# A minibinder for a bacterial CheW-like domain

The target, a CheW-like domain-containing protein from a Gammaproteobacteria bacterium: MLLLLFRVGDERYGLEASQVVEVAPLVCLKMIPQTPDYIAGLFDYRGCPVPVIDLCRLSSEQSCKVCMTSRIIIVNYGAENGQRKILGLLAEQVTETVKQDPAALISSDISITAAPWLGDFVKDSEGMLQLIDVDGLLPKMLRTSLFSAAS

The starting 72-residue minibinder: QRIRINLDELGIYDEEKRLIFSQLFRSFLKLLFKNDKLSEKDIQYMRERFKENGFSEDQFDKFSKIILEKFQ

Predicted starting complex, target first:
């Protein structure tokens, strides 16, 4: 499998590249009122407003650093009824992709109502990284609110 | 082969404890992946961290045995 690698604070993460639509530069976002602090705002993607999650804020109390390698990763997001939406993920050091053997995965089957976005662990040459399950990133109640505001 | 650690089978049901387990489990894997094994000191260190956070020695022994058998 091909993984897009990035950091959230001091921790390394990956996404399946097949879920990635585009990697965009970090830009100013339009704030969405009455959303959790980890909702960074709306990103204008080709005239379509896209909600953005700050993965650093989701993982800790600190927002992602504003630097050259901080990016908005635009991903396909699966809705409950099979309708696909797009979602932005703000992360740090979004710089490379790597091939990884699916047989090398360690399932953390910590299912895992507290952190459903956390996926399998992978050993690579730099140590450890953890996969992100994009479909686990938003609580059901928040999905309705966010995608209504974006449409 | 894919390794699976099931918290229900370990008797860990409380959401706060599941989150703490996830954090400690990540630390365990970071130590393991550093050298592809854990020293006796590393195992004892992690055992103590799980114990301090309210996990039994049986809970630690069950998941750690599954993982370490893969990475001998």
């Amino acid at each position: 499998m091909l993984l897009l690698l990035f950091r959230v604070g001091d921790e390394r993460y990956g996404l399946e590249a097949s879920q990635v639509v585009e990697v965009a530069p970090l830009v100013c976002l339009k704030m969405i009122p009455q959303t959790p602090d980890y909702i960074a705002g709306l990103f204008d993607y080709r005239g379509c407003p896209v909600p953005v999650i700050d993965l650093c804020r989701l993982s800790s109390e600190q927002s992602c650093k504003v630097c050259m390698t901080s990016r908005i990763i635009i991903v396909n997001y699966g809705a409950e009824n099979g309708q696909r939406k797009i979602l932005g993920l703000l992360a740090e050091q979004v710089t490379e992709t790597v091939k990884q053997d699916p047989a090398a995965l360690i399932s953390s089957d910590i299912s895992i109502t507290a952190a459903p976005w956390l996926g399998d662990f992978v050993k690579d040459s730099e140590g450890m990284l953890q996969l992100i399950d994009v479909d686990g990133l938003l609580p059901k109640m928040l999905r309705t609110s966010l995608f209504s505001a974006a449409s | 082969q894919r390794i699976r650690i099931n918290l229900d089978e370990l008797g860990i049901y409380d959401e706060e404890k599941r989150l703490i387990f996830s954090q400690l489990f990540r630390s365990f894997l970071k130590l393991l992946f550093k050298n592809d094994k854990l020293s006796e000191k590393d195992i004892q260190y992690m055992r103590e961290r799980f114990k301090e956070n309210g996990f039994s020695e049986d809970q630690f022994d069950k998941f750690s045995k599954i993982i370490l058998e893969k990475f001998q």

The site comprises the target segment from L105 to A114 and an adjoining, mostly β-sheet surface bearing E11, Y13, F121, K123, M128 and Q130. The binder lays its short N-terminal strand beside target S107 and sets helix 1 across the sheet, while F71 of binder helix 3 touches target I106. All structures and effects on binding described here come from computation, not experiment. Each mutant is built on the incumbent, the best design up to that point, and compared with it.

## The N-terminal strand, its loop and helix 1

It seems from the model that Q1→S + R4→M + L7→I, placed in the starting design, favors binding. Binder S1, like the glutamine before it, only grazes the target. Position 4 trades a salt bridge with target D109 for packing against S107, and I7 retains the contact with target I110 while adding S108 and a backbone hydrogen bond to D109. Binder I3 and D8 also gain backbone hydrogen bonds, and binder R18 now meets target I110. A closer fit along this segment may outweigh the lost salt bridge, though no single replacement can be credited. This mutant becomes the incumbent.

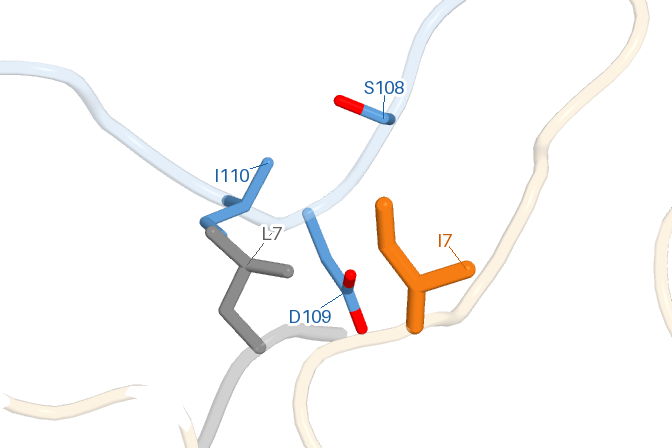
L7→I beside target S108, D109 and I110, with the old binder laid onto the new pose; the old side chain is gray, the new one orange and target residues blue. These views use one predicted model apiece and draw its polar contacts as dashes; the discussion ignores those that don't recur across predictions.

In the event of I3→V + R26→H + F33→S, predicted affinity falls sharply. No reliable pose emerges, and the incumbent stays. In it, binder I3 packs against target I106, R26 forms a salt bridge with target E11 and a hydrogen bond to Q130, and F33 rests on target I106, K123, G127 and M128. All three new side chains are shorter and could leave gaps, but their effects cannot be separated.

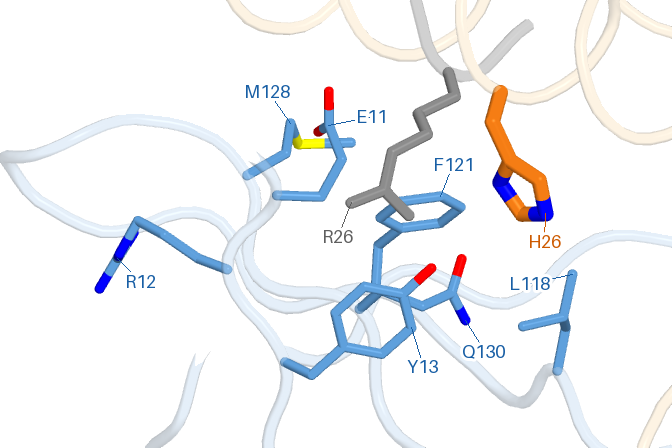
R26→H among target E11, Y13, F121, M128 and Q130.

With R18→K in helix 1, binding drops, per the model. Lysine preserves arginine's charge and its hydrogen bond to the backbone of target S111, but no longer packs against I110. Backbone hydrogen bonds from binder I3 and D8 also disappear, and D8 sits close to the like charge of target D109. Arginine's longer reach and flat guanidinium group may help seat this region, and R18 is retained.

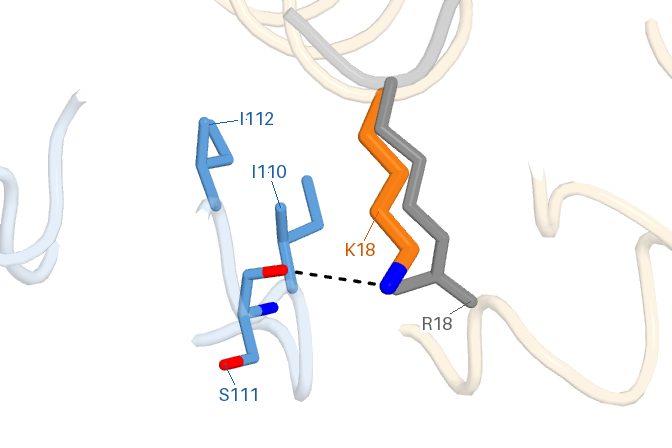
R18→K next to target I110, S111 and I112.

Following F33→L, the binder is expected to hold the target far less tightly. The model cannot place it with confidence, so the replacement is discarded. Leucine is also hydrophobic, which suggests that the patch formed by target I106, K123, G127 and M128 needs the particular size and flat shape of a phenyl ring.

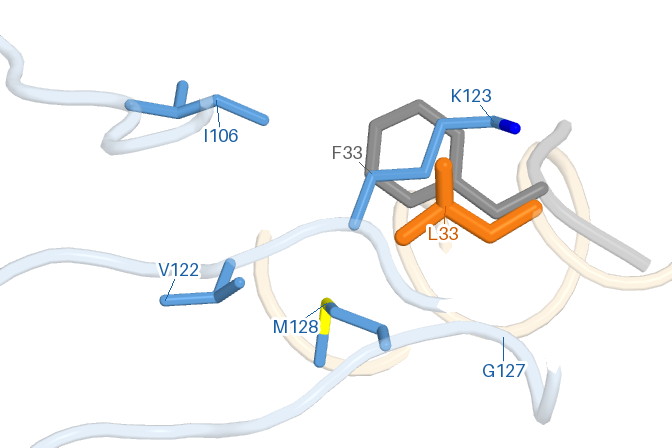
F33→L near target I106, K123, G127 and M128, with the mutant laid onto the incumbent's pose.

Put simply, R18→Q makes the modelled binder stick less tightly. Glutamine hydrogen-bonds to the backbone of target T113 and A114, giving up arginine's contacts with I110 and S111. The binder strand gains backbone bonds, but its R2 loses contacts that include a salt bridge with target D120. As with lysine, the missing packing against target I110 may contribute, and arginine again stays.

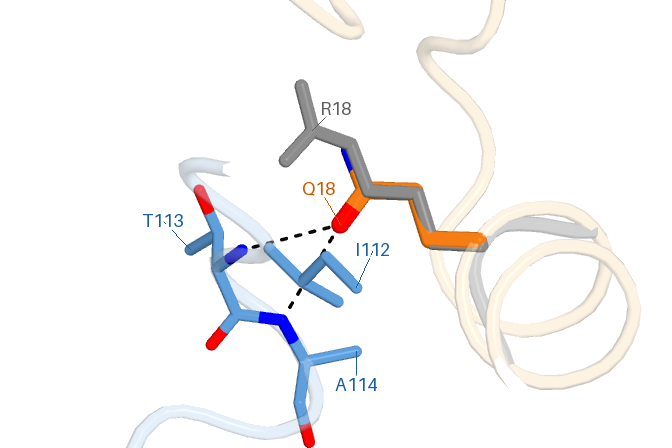
R18→Q beside target I112, T113 and A114, with the old binder laid onto the new pose.

Once I5→Q is introduced, the design becomes a much weaker binder by prediction. It has no trustworthy pose and is set aside. In the incumbent, I5 lies just past the binder strand, packing against target I106 and pairing its backbone with S107 and D109. Glutamine could in principle make the same backbone bonds, so the likely loss is a branched, nonpolar side chain that holds this stretch in place.

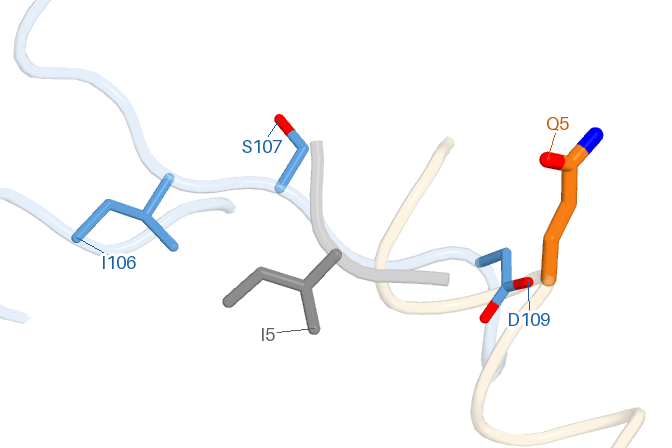
I5→Q near target I106, S107 and D109, with the mutant laid onto the incumbent's pose.

## Helix 2 and the middle of helix 1

N53→K, placed in the incumbent, appears to favor binding in the model. Neither asparagine nor lysine at this helix 2 position touches the target consistently, so the contacts do not explain the gain. The replacement is carried forward.

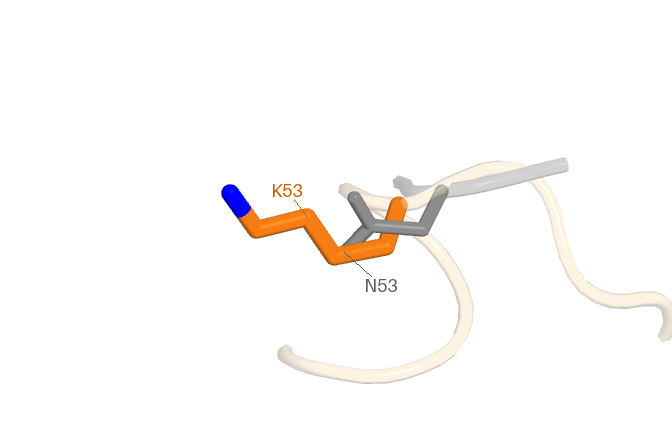
N53→K, with no target residue close enough to be drawn.

With S22→Y, computed affinity for the target increases. In the incumbent, this helix 1 serine touches only target I112, whereas tyrosine packs against I110, I112 and L118 and hydrogen-bonds to Q130. The ring probably covers hydrophobic surface that serine leaves open, while its hydroxyl finds a polar partner. The binder strand also adjusts, with S1 gaining backbone bonds to target L105 and S107 and R2 losing its salt bridge to target D120. This mutant is the new incumbent.

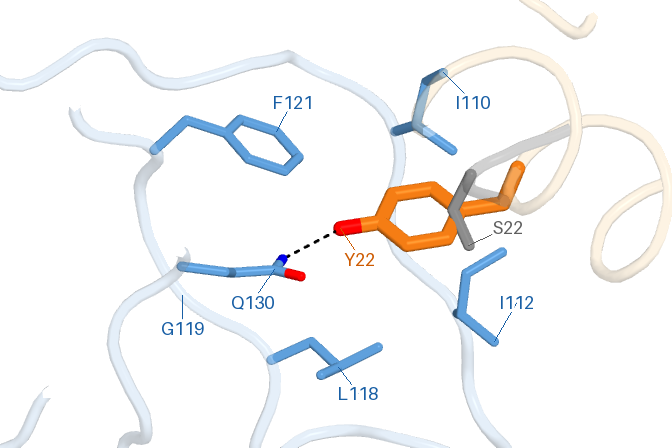
S22→Y among target I110, I112, L118, F121 and Q130.

## The strand pairing and its neighbors on helix 1

For I3→R + R18→V + F33→M, binding drops steeply, per the model. No dependable pose is found, and the mutant is dropped. Binder R18 by now only brushes target S111 and I112, so suspicion falls more on the other replacements. Arginine puts a charge where I3 packs against target I106 and S108, and flexible methionine replaces the ring at position 33. Neither effect is isolated here.

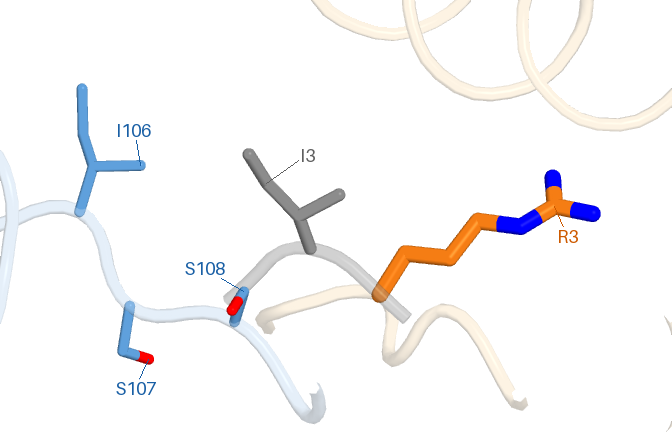
I3→R near target I106, S107 and S108, with the mutant laid onto the incumbent's pose.

Following M4→R + Y22→H + Q23→I, the design is predicted to bind much less tightly. Binder R4 scarcely reaches target D109, against which methionine packs, despite their opposite charges. H22 touches target I112, L118 and F121 but lacks tyrosine's contact with I110 and hydrogen bond to Q130. Position 23 has no steady contact in either form. Binder S1 and R2 also lose hydrogen bonds, so the cost may be shared between strand and helix. The incumbent stands.

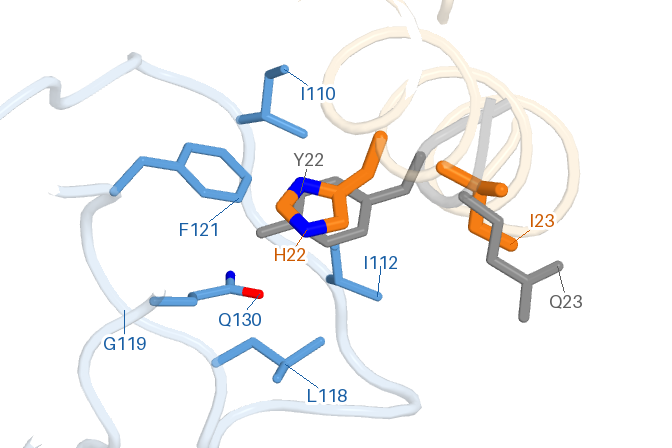
Y22→H + Q23→I, shown with target I110, I112, L118, F121 and Q130.

In short, S1→L + M4→R + I5→K is expected to loosen the binder's grip greatly. The pose becomes too uncertain to read, and none of these replacements is kept. In the incumbent, S1 pairs its backbone with target L105 and S107, M4 lies against D109, and I5 packs against I110. Lysine at position 5 would fit the pattern seen with glutamine, a polar group in a nonpolar seat, although the other replacements may contribute.

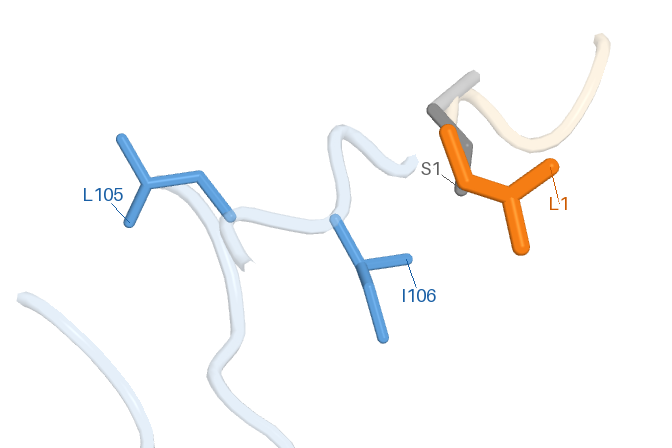
S1→L beside target L105 and I106.

## Helix 2 and the early part of helix 1

Once E48→K is introduced, the modelled binder is neither appreciably tighter nor weaker. This helix 2 position has no lasting target contact with either charge. Binder R26 gains packing against target E11, without evident benefit, and E48 is retained.

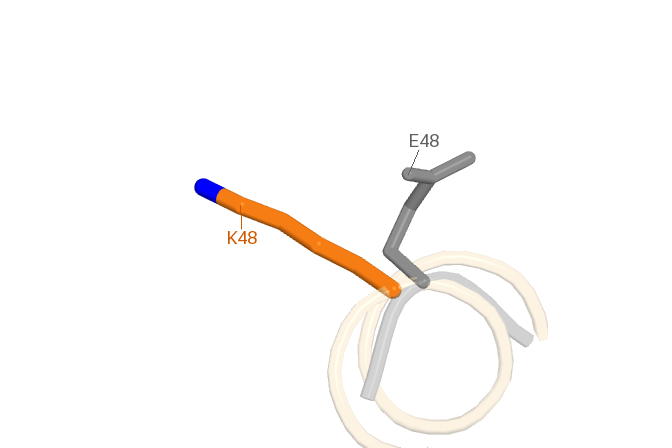
E48→K, with no target residue near enough to appear.

It seems that K17→M is inconsequential for predicted binding. Although it belongs to helix 1, neither side chain engages the target steadily, so the added hydrophobicity presumably has nothing to cover. The incumbent is unchanged.

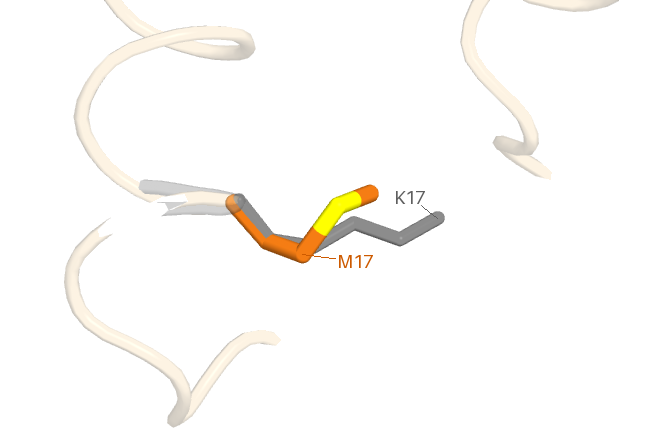
K17→M, with no target residue within drawing distance.

In the event of Q44→E, computed affinity stays about where it is. The replacement adds a negative charge to helix 2 with little change in shape, and neither residue makes a steady target contact. It is not adopted.

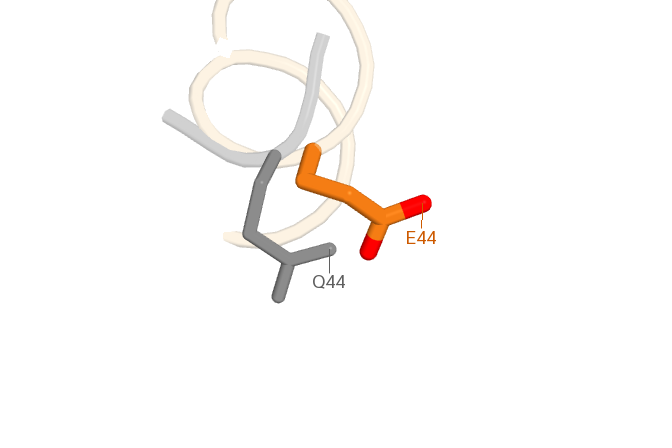
Q44→E, with no target residue close enough to show.

## The hydrophobic face of helix 1

With M4→Y + R18→S + F33→Y, binding falls heavily, per the model. No credible pose remains, and the incumbent is kept. Tyrosine adds bulk where binder M4 meets target D109, and serine replaces the lightly engaged R18. At position 33 the ring survives, but its new hydroxyl may be hard to accommodate among target I106, K123 and M128. The combination leaves this unproven.

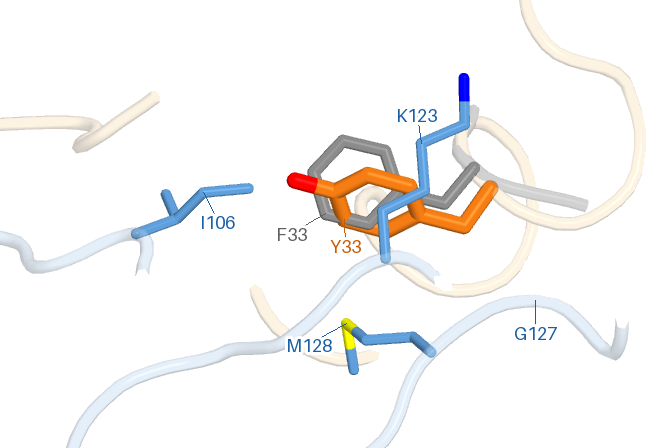
F33→Y near target I106, K123, G127 and M128, with the mutant laid onto the incumbent's pose.

Following Y22→S + R26→T + L29→M, the binder is expected to bind far more weakly. It adopts a different pose, in which S22 merely skims target S59, A115, W117 and L118. Binder T26 keeps a hydrogen bond to target Q130 but loses arginine's bond to Y13 and its packing against F121, while M29 touches F121 as leucine does. Shortening two large side chains together may leave the helix poorly located. The mutant is rejected.

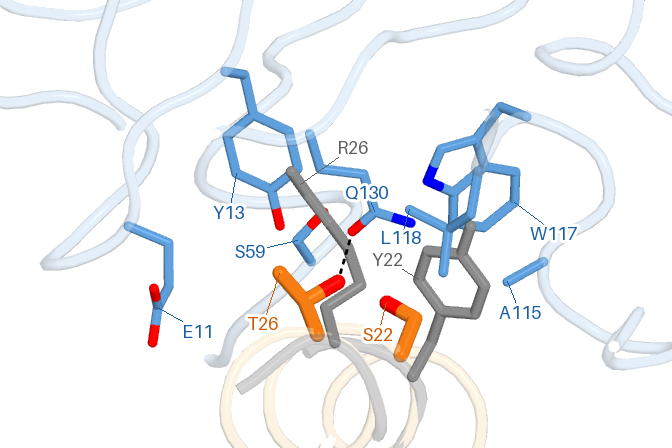
R26→T + Y22→S with target E11, Y13, S59, A115, W117, L118 and Q130, the old binder laid onto the new pose.

Put simply, F21→L + F25→L + L29→A is predicted to make the binder stick much less tightly. The model settles on no clear pose, and the incumbent remains. There, binder F21 packs against target I110, F25 spans S108, I110 and F121, and L29 meets F121. Each replacement stays nonpolar but removes volume, which suggests that this face must fill the space as well as be hydrophobic.

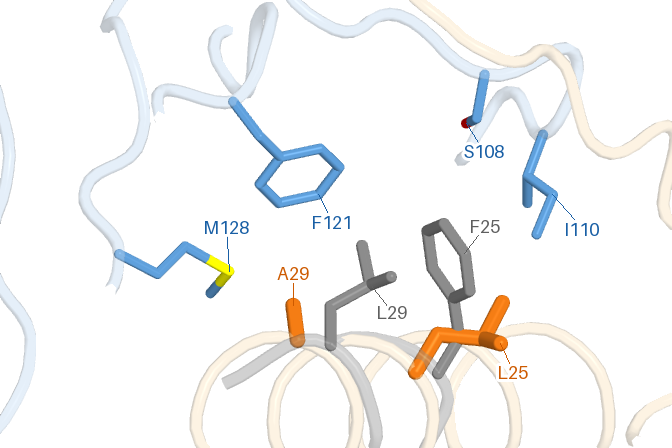
F25→L + L29→A near target S108, I110, F121 and M128, with the mutant laid onto the incumbent's pose.

## What the target wants from a binder

The best design carries Q1→S + R4→M + L7→I + S22→Y + N53→K. It is predicted to bind far better than the start, with a confidently modelled interface.

Its sequence: SRIMINIDELGIYDEEKRLIFYQLFRSFLKLLFKNDKLSEKDIQYMRERFKEKGFSEDQFDKFSKIILEKFQ

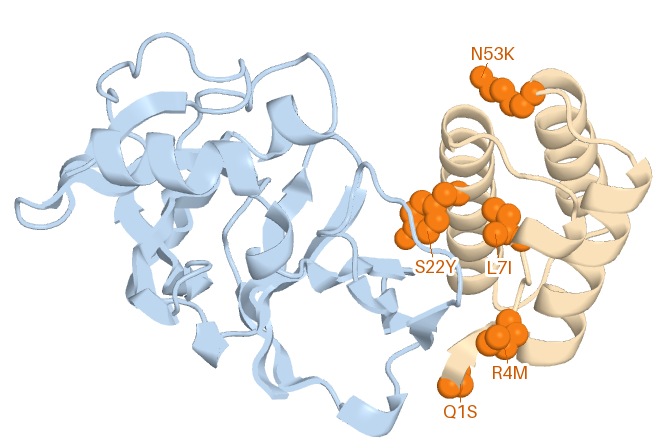
The whole final complex, with the target pale blue, the binder pale orange and side chains that differ from the start as orange spheres.

The predictions favor a binder whose N-terminal backbone hydrogen-bonds along target L105 to D109, with branched, nonpolar side chains at binder positions 3 and 5 beside target I106 and I110. The case is firmest for I5, which was also replaced on its own.

On helix 1, they favor large side chains covering the target's hydrophobic surface. Single replacements support tyrosine at binder position 22, which combines packing with a hydrogen bond to target Q130, and phenylalanine at 33, against target I106, K123 and M128. Support for binder F21, F25 and L29 over target I110 and F121, and for R26 bonding to target Y13 and Q130, comes from contacts and combined replacements. Arginine is preferred to lysine or glutamine at binder position 18, though that comparison predates Y22. Binder K30 and D36 form salt bridges with target E11 and K123, but neither was varied.

Binder positions 17, 44 and 48 tolerate the replacements tried, and K53 is favored for no visible reason. The predictions argue against a polar side chain at binder position 5, against exchanging F33 even for another hydrophobic residue, and against shrinking the side chains with which helix 1 meets the target.